Target, a DUF3997 domain-containing protein from Halalkalibacter akibai (possibly one domain of it): MNKYLFGCFCLLITFFSLGCSNALFGPGTTEFKISIDEYFFIANTSKDNIVLFHRDEYKINREFVPRKIVRANWNEDYIILERENANQKELKYWIVDKKGISIVGANLDLDRYNELKDKLKIEVDLIKISKLRNVMS

Starting design, an 87-residue minibinder: SDLREELRYLFREFQRYLRELLEKLRQSDSEGVEDIRDDLKVIRYNYAYIVRRFRREPDPSDEEIRRKIRQMEFLNEHVRELIEELS

The two are predicted to dock like this:
């Protein structure tokens, strides 16, 4: 008995049972979306998996900064993020250049984040995602 | 130039983050590996964006920039192979 044929058949039945074709392959059931600009947005992939996405000019979405974003803000040029590592409950800091579509600060500790934030003249402060959902929704 | 310094900085930041992920991988059990694999996918995506900026912005005659691009592509292929091993 070929177990892979059985597994493929079960997968097909599952997709068919889930409903329309758009739901099978698109962004699934996103509970919220916080639009930053035309290309960057924050959304969840599941209830607590909050991610920064980039949508390119061909409308392809990609994870830009991985889960779990717990605070965020932005100005005209930059996005600032606080990310909690799920396994270690460690807070790390990220700075994204919106116009350059690049991460200029990756997984920084607080001191390095504050230095870079000052250097880049980023005067906005991090805001809890829960608060951003309430104001932006 | 300022662009060359910015691109060197971005490359060093991603190398630092990649080293941190590899250290975590050495310490991780099977459940921690899934989160590291997801972070490696983000690294691969961001290397592609850095390469695109190098190709679009720098002086095309700049040998250092061209060499850096080749180094990034080499590393990106190794990251892709690692992601497949962790899958």
């Amino acid at each position: 008995m070929n177990k892979y044929l059985f597994g493929c058949f079960c997968l097909l039945i599952t997709f068919f049972s889930l409903g329309c074709s758009n739901a099978l392959f698109g962004p699934g059931t996103t509970e919220f979306k916080i639009s930053i600009d035309e290309y960057f947005f924050i959304a969840n992939t599941s209830k607590d998996n909050i991610v920064l996405f980039h949508r390119d000019e061909y409308k392809i979405n990609r994870e830009f900064v991985p889960r779990k974003i717990v605070r965020a803000n932005w100005n005209e040029d930059y996005i600032i993020l606080e990310r909690e590592n799920a396994n270690q409950k460690e807070l790390k800091y990220w700075i994204v250049d919106k116009k350059g579509i690049s991460i200029v600060g990756a997984n920084l500790d607080l001191d390095r984040y504050n230095e870079l934030k000052d250097k880049l003249k980023i005067e906005v402060d991090l805001i809890k995602i829960s608060k951003l959902r309430n104001v932006m929704s | 130039s300022d662009l060359r310094e910015e691109l060197r900085y971005l490359f060093r930041e991603f190398q630092r983050y990649l080293r941190e992920l590899l250290e975590k991988l050495r310490q991780s059990d099977s459940e921690g590996v899934e989160d590291i694999r997801d972070d490696l996918k983000v690294i691969r995506y961001n290397y592609a964006y850095i390469v695109r900026r190098f190709r679009r912005e720098p002086d095309p005659s700049d040998e250092e920039i061209r060499r850096k691009i080749r180094q990034m592509e080499f590393l990106n292929e190794h990251v892709r192979e690692l992601i497949e091993e962790l899958s």

The site consists largely of target strands and adjoining loops. Binder helix 1 lies along target V104 to N107, near W94 and R112, while helix 2 faces target H54, F64, P66, R83, I101 and I103. All structures and binding effects here come from computation, with no measurements behind them.

Each design is compared with the parent, the best design so far. Residues belong to the binder unless labelled as the target's.

Q: What does E13→D do in helix 1?

A: It is predicted to impair binding. E13 forms a salt bridge with target R112, whereas the variant cannot be placed reliably. Aspartate keeps the charge but is one carbon shorter, so reach may matter. The starting design remains the parent.

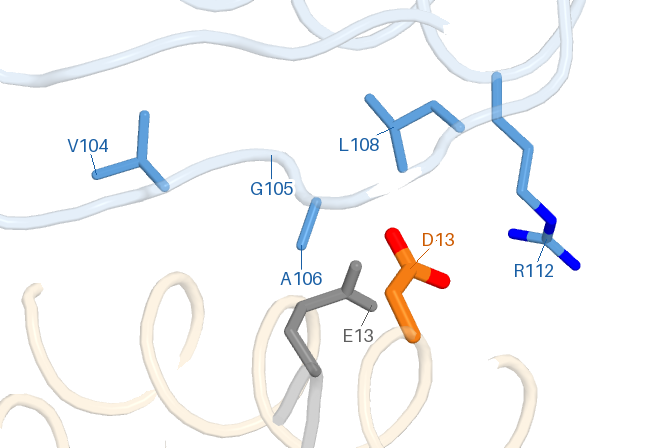
E13→D near target V104, A106 and R112, with the old side chain gray, the new one orange and target residues blue. The close-ups each come from a single predicted structure, whose polar contacts are dashed; the text counts only contacts that most of the models share.

Q: How does F14→M, one position along, fare?

A: Predicted binding is about unchanged. F14 rests against target I103, while methionine finds no consistent partner and the binder docks differently. A similar result from another arrangement says little about the ring's value. F14 stays.

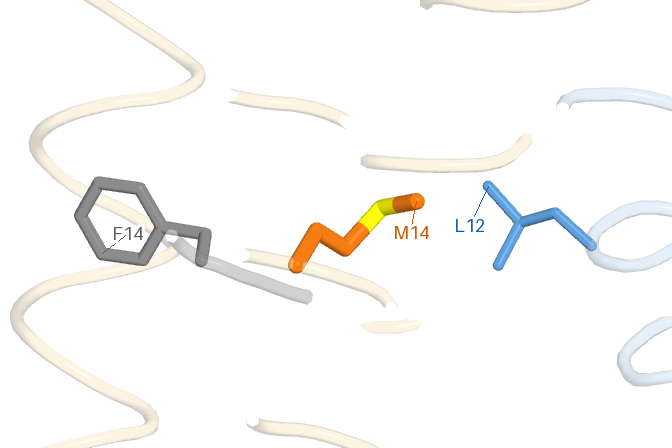
F14→M near target L12, with the parent superimposed on the variant.

Q: What about R53→W in helix 2?

A: This design underperforms in silico. R53 only grazes target G100 and S102, yet tryptophan leaves the complex uncertain. A rigid ring may fit this edge less well than a flexible, charged chain. Arginine is kept.

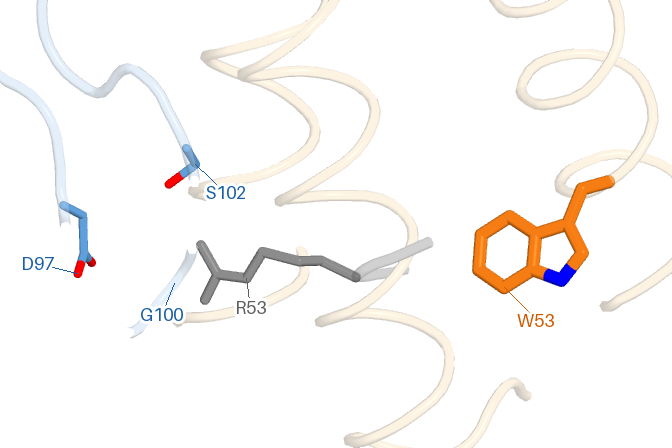
R53→W near target G100 and S102, overlaid on the parent complex.

Q: What follows from Y47→I in helix 2?

A: The result is a large predicted gain. Neither side chain makes lasting contact with the target, but E13 now packs against target G105 and A106. Isoleucine may change how the binder's helices sit together, though the contacts do not establish a cause. This design becomes the parent.

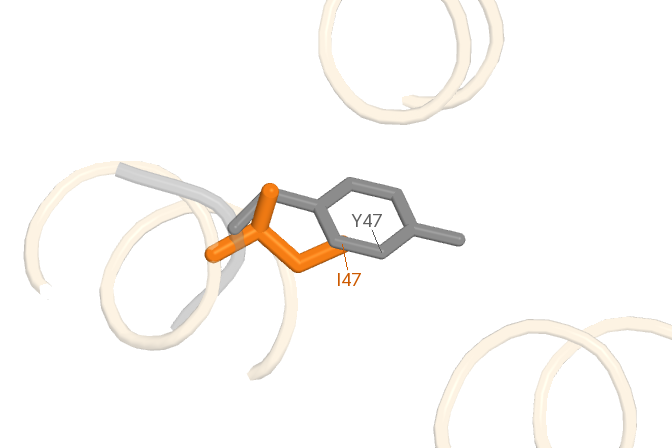
Y47→I, with no target residue near enough to draw.

Q: How does Y17→N in helix 1 compare?

A: It is predicted to bind much more weakly. Y17 covers target W94, A106 and N107, and with asparagine no dependable complex emerges. A small amide probably cannot replace the ring's broad packing surface. The parent stands.

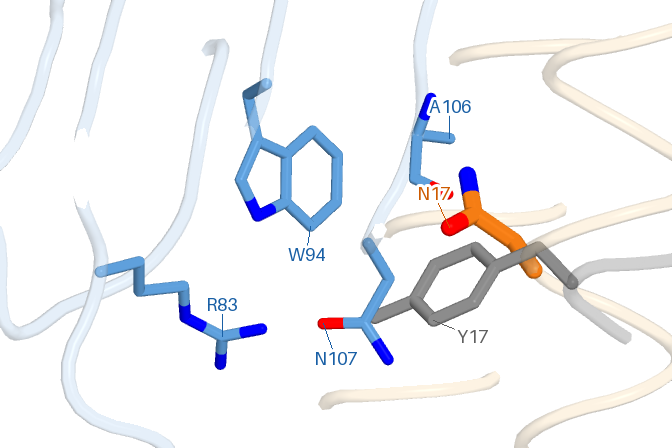
Y17→N near target W94, A106 and N107, overlaid on the parent complex.

Q: What is the effect of D39→Q in helix 2?

A: The mutation is predicted to improve binding. D39 makes a salt bridge with target R83, whereas the longer, neutral glutamine packs against both target R83 and P66. D35 takes over the salt bridge, and E31 meets target N87. The interface thus seems to add packing without giving up a charge pair. Q39 is carried forward.

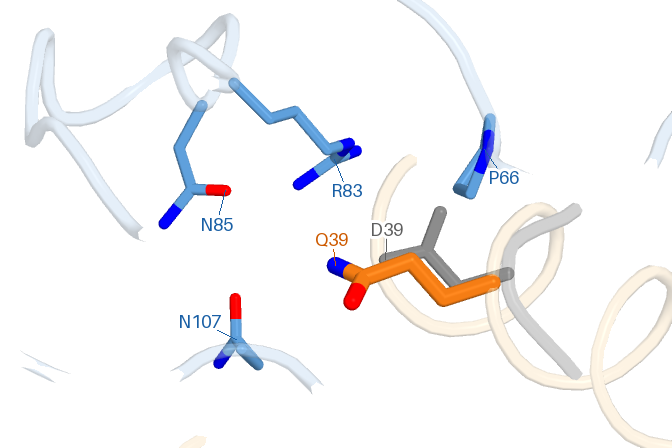
D39→Q near target P66 and R83.

Q: What does E13→D do in this parent?

A: It brings a large predicted loss. Here E13 lies along target V104, G105 and A106 and hydrogen-bonds to the backbone of the last. Aspartate only brushes that stretch, and contacts made by L10, E31 and R53 also disappear. With the charge unchanged, length is the likely issue. E13 stays.

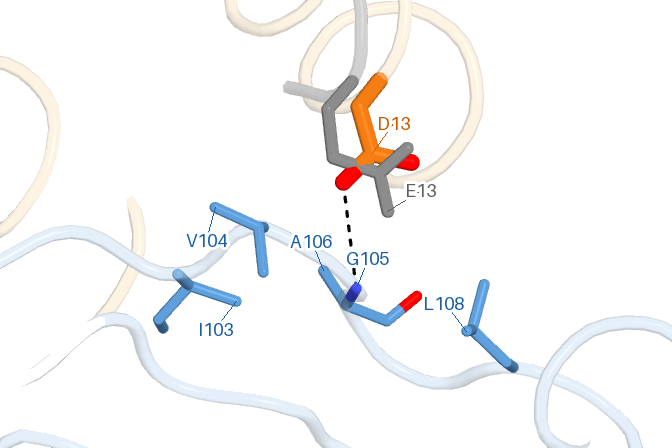
E13→D near target V104, G105 and A106.

Q: What happens with the charge reversal R53→E?

A: The variant is predicted to bind more weakly. R53 now packs on target G100 and hydrogen-bonds to its backbone, but glutamate does neither. The binder shifts, gaining salt bridges to target R67 and E63 while Y9 leaves target V104. Arginine's long reach and hydrogen-bond donors may help hold the original arrangement, and it is retained.

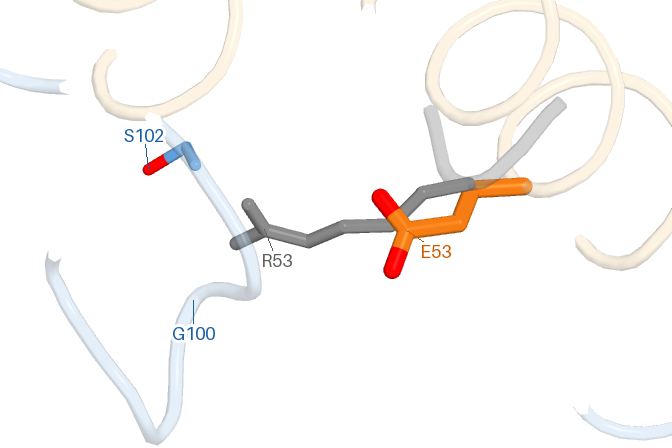
R53→E near target G100 and S102.

Q: And the reversal E20→K in helix 1?

A: It underperforms badly in silico. E20 has only a glancing contact with target N107, yet the lysine variant has no reliable placement. So light a contact does not explain the size of the effect. The parent is unchanged.

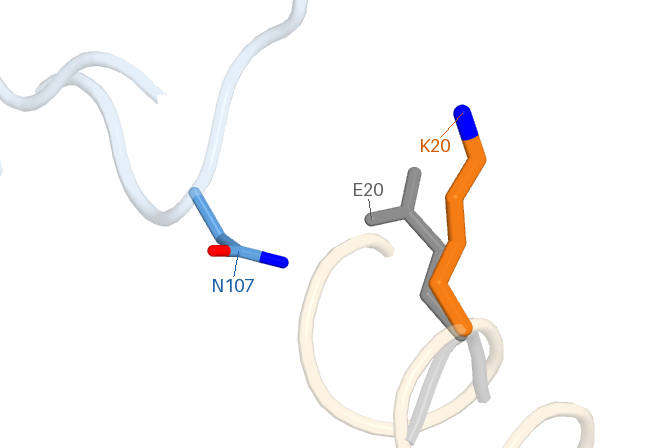
E20→K near target N107, overlaid on the parent complex.

Q: How does Y9→R in helix 1 turn out?

A: Binding is predicted to be strongly impaired. Y9 both packs on target V104 and hydrogen-bonds to its backbone, while arginine scarcely meets it. Packing of E13 on target A106 and F14 on target I103 is also lost. The ring probably helps seat helix 1, and it stays.

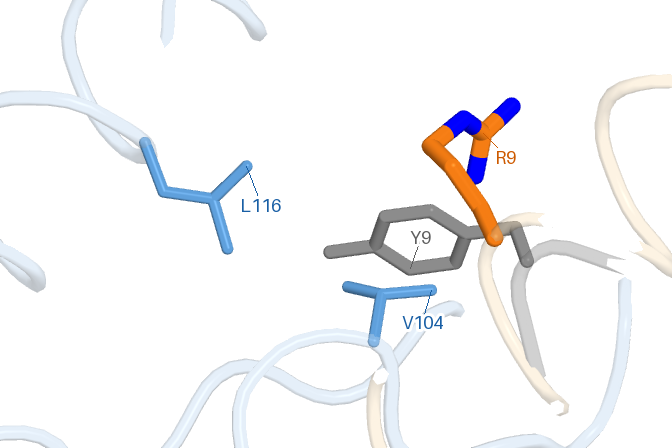
Y9→R near target V104 and L116.

Q: What comes of E13→Y?

A: A large predicted loss follows. Glutamate's close fit along target V104 to A106 gives way to an uncertain complex. Together with the aspartate designs, this suggests that the position needs a slender chain of just the right length. E13 is kept.

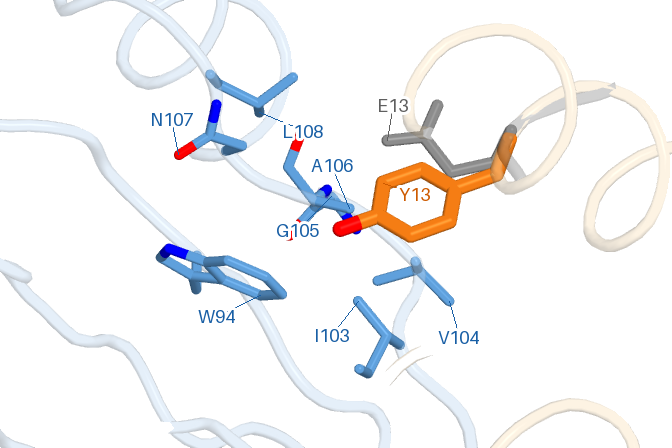
E13→Y near target V104, G105 and A106, overlaid on the parent complex.

Q: What does Y49→Q do in helix 2?

A: It is predicted to impair binding. Y49 spans target H54 and I101, but glutamine keeps only the isoleucine contact. The binder moves, bringing Q39 to target W94 and N107 and taking Y9 off target V104. The ring's breadth may be what holds this end in place. Tyrosine remains.

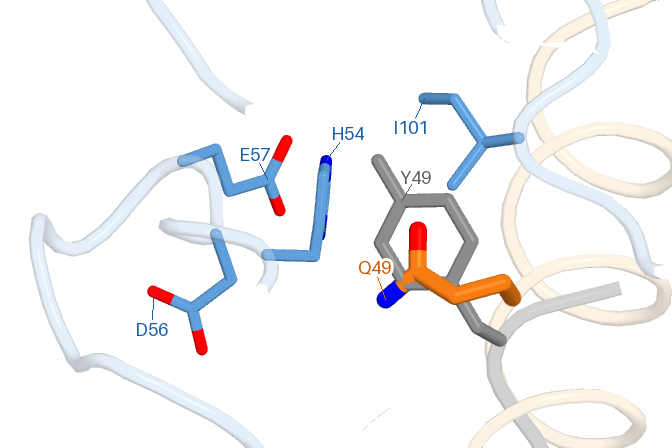
Y49→Q near target H54 and I101.

Q: How does V42→A in helix 2 fare?

A: It outperforms the parent in silico. Valine packs on target F64 and P66, alanine only on the proline. Elsewhere, K24 and S28 engage target N87, and E31 moves from there to target A86, although E13 loses packing on target A106 and F14 on target I103. The smaller side chain may let the binder settle toward that loop. This is the new parent.

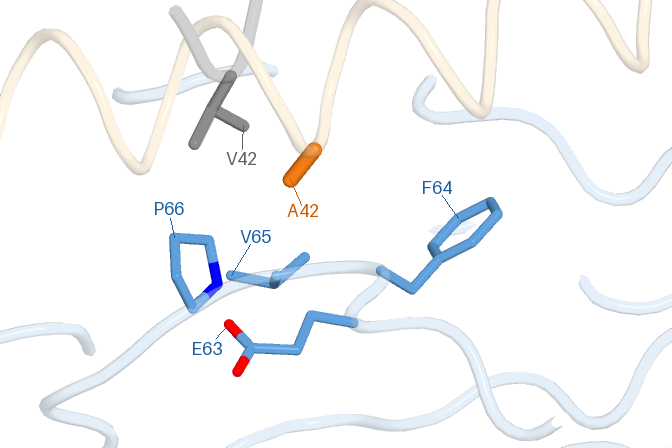
V42→A near target F64 and P66.

Q: What about E20→W?

A: The design is predicted to bind far more weakly. E20 again only skims target N107, and the variant cannot be docked with confidence. Lysine and tryptophan both remove a negative charge, which may matter, but the contacts leave the cause open. E20 stays.

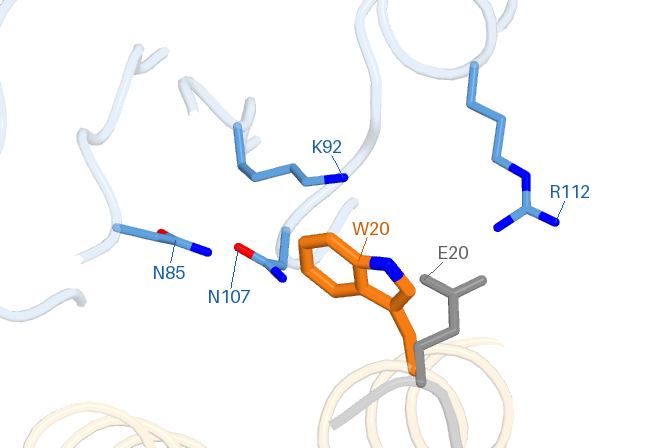
E20→W near target N107 and R112, overlaid on the parent complex.

Q: What does Y17→N do with A42 present?

A: The predicted loss is again large. Asparagine keeps none of tyrosine's packing on target W94, A106 and N107. The binder slides, D35 meets target N85, and Y9 parts from target V104. This supports the idea that Y17 anchors helix 1, and it is retained.

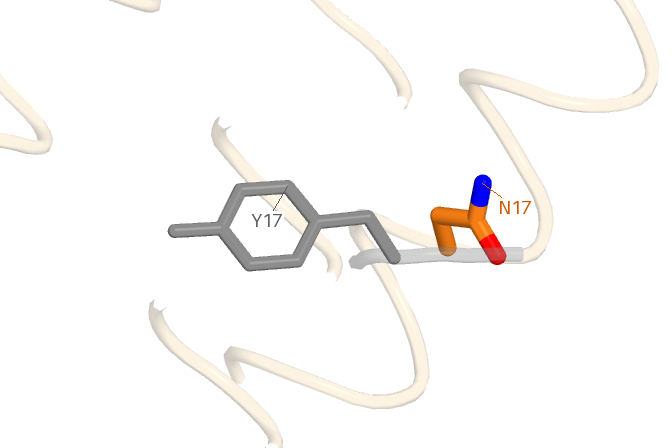
Y17→N, with the parent superimposed on the variant and no target residue near enough to draw.

Q: What is the effect of R16→E in helix 1?

A: It is predicted to impair binding greatly. R16 sits near the like charge of target R112, but it also hydrogen-bonds to the backbone of target A106. Glutamate holds no target contact, and the binder shifts, again detaching Y9 from target V104. That backbone bond probably outweighs the repulsion. R16 is kept.

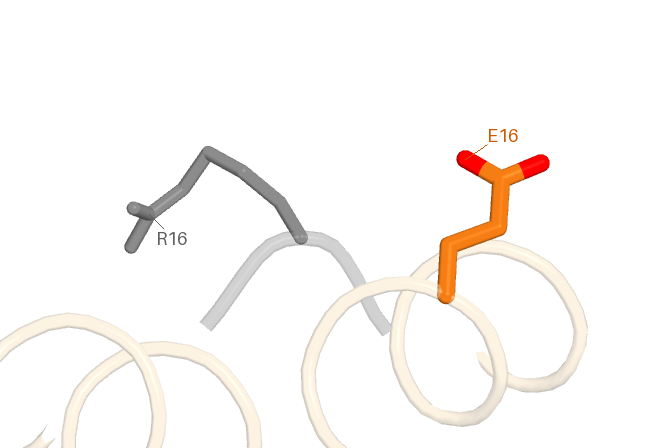
R16→E, with the parent superimposed on the variant and no target residue near enough to draw.

Q: What happens with S28→T, in the loop between helices 1 and 2?

A: It underperforms by a wide margin in silico. Serine hydrogen-bonds to target N87, whereas threonine has no stable partner and the binder adopts another orientation. Both carry a hydroxyl, so the added methyl may crowd the contact or alter the loop. S28 stays.

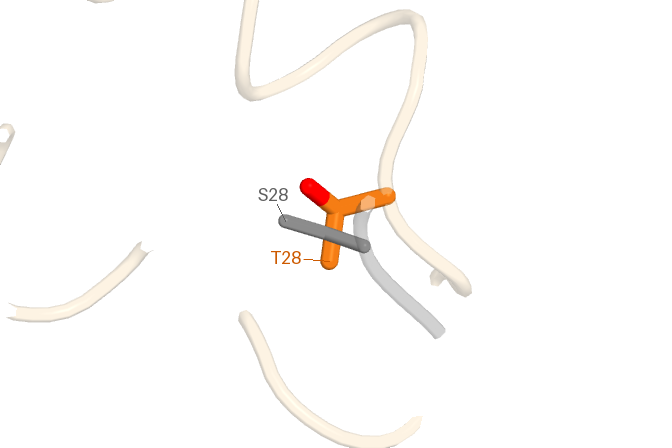
S28→T, with the parent superimposed on the variant and no target residue near enough to draw.

The best design overall carries Y47→I/D39→Q/V42→A. It is predicted to bind far more tightly than the start, with a confidently modelled interface.

Its sequence: SDLREELRYLFREFQRYLRELLEKLRQSDSEGVEDIRDQLKAIRYNIAYIVRRFRREPDPSDEEIRRKIRQMEFLNEHVRELIEELS

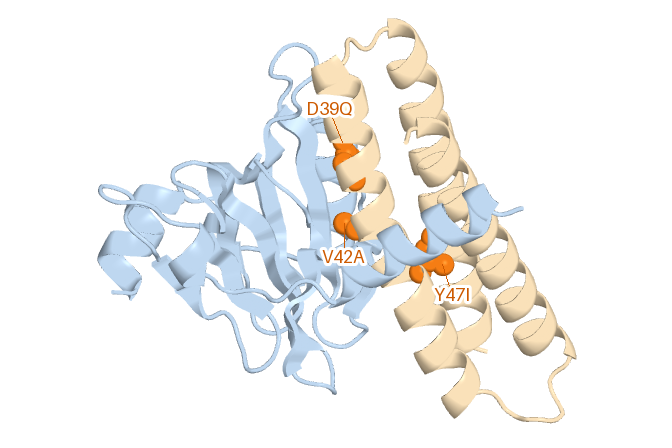
The final complex, with the target pale blue, the binder pale orange and the mutated side chains as orange spheres.

Against this target, the predictions favor a helix 1 that combines aromatic packing with hydrogen bonds to the target's backbone. Y9 sits on target V104, and Y17 covers target W94, A106 and N107. Glutamate at 13 and arginine at 16 both reach the backbone of target A106. Glutamate is also preferred at 20, for unclear reasons.

On helix 2, they favor neutral glutamine at 39, with D35 pairing with target R83, and small alanine at 42 against target P66. Tyrosine at 49 spans target H54 and I101, and arginine at 53 reaches target G100. Y45 and N46 contact target H54, F64 and I103 between them, but their importance is untested. Isoleucine at 47 helps without touching the target, and serine at 28 suits target N87.

The predictions argue against trading the tyrosines at 9, 17 and 49 for polar chains, shortening or enlarging E13, branching S28, and reversing the charge at 16, 20 or 53. Tryptophan at the lightly contacting positions 20 and 53 is also disfavored.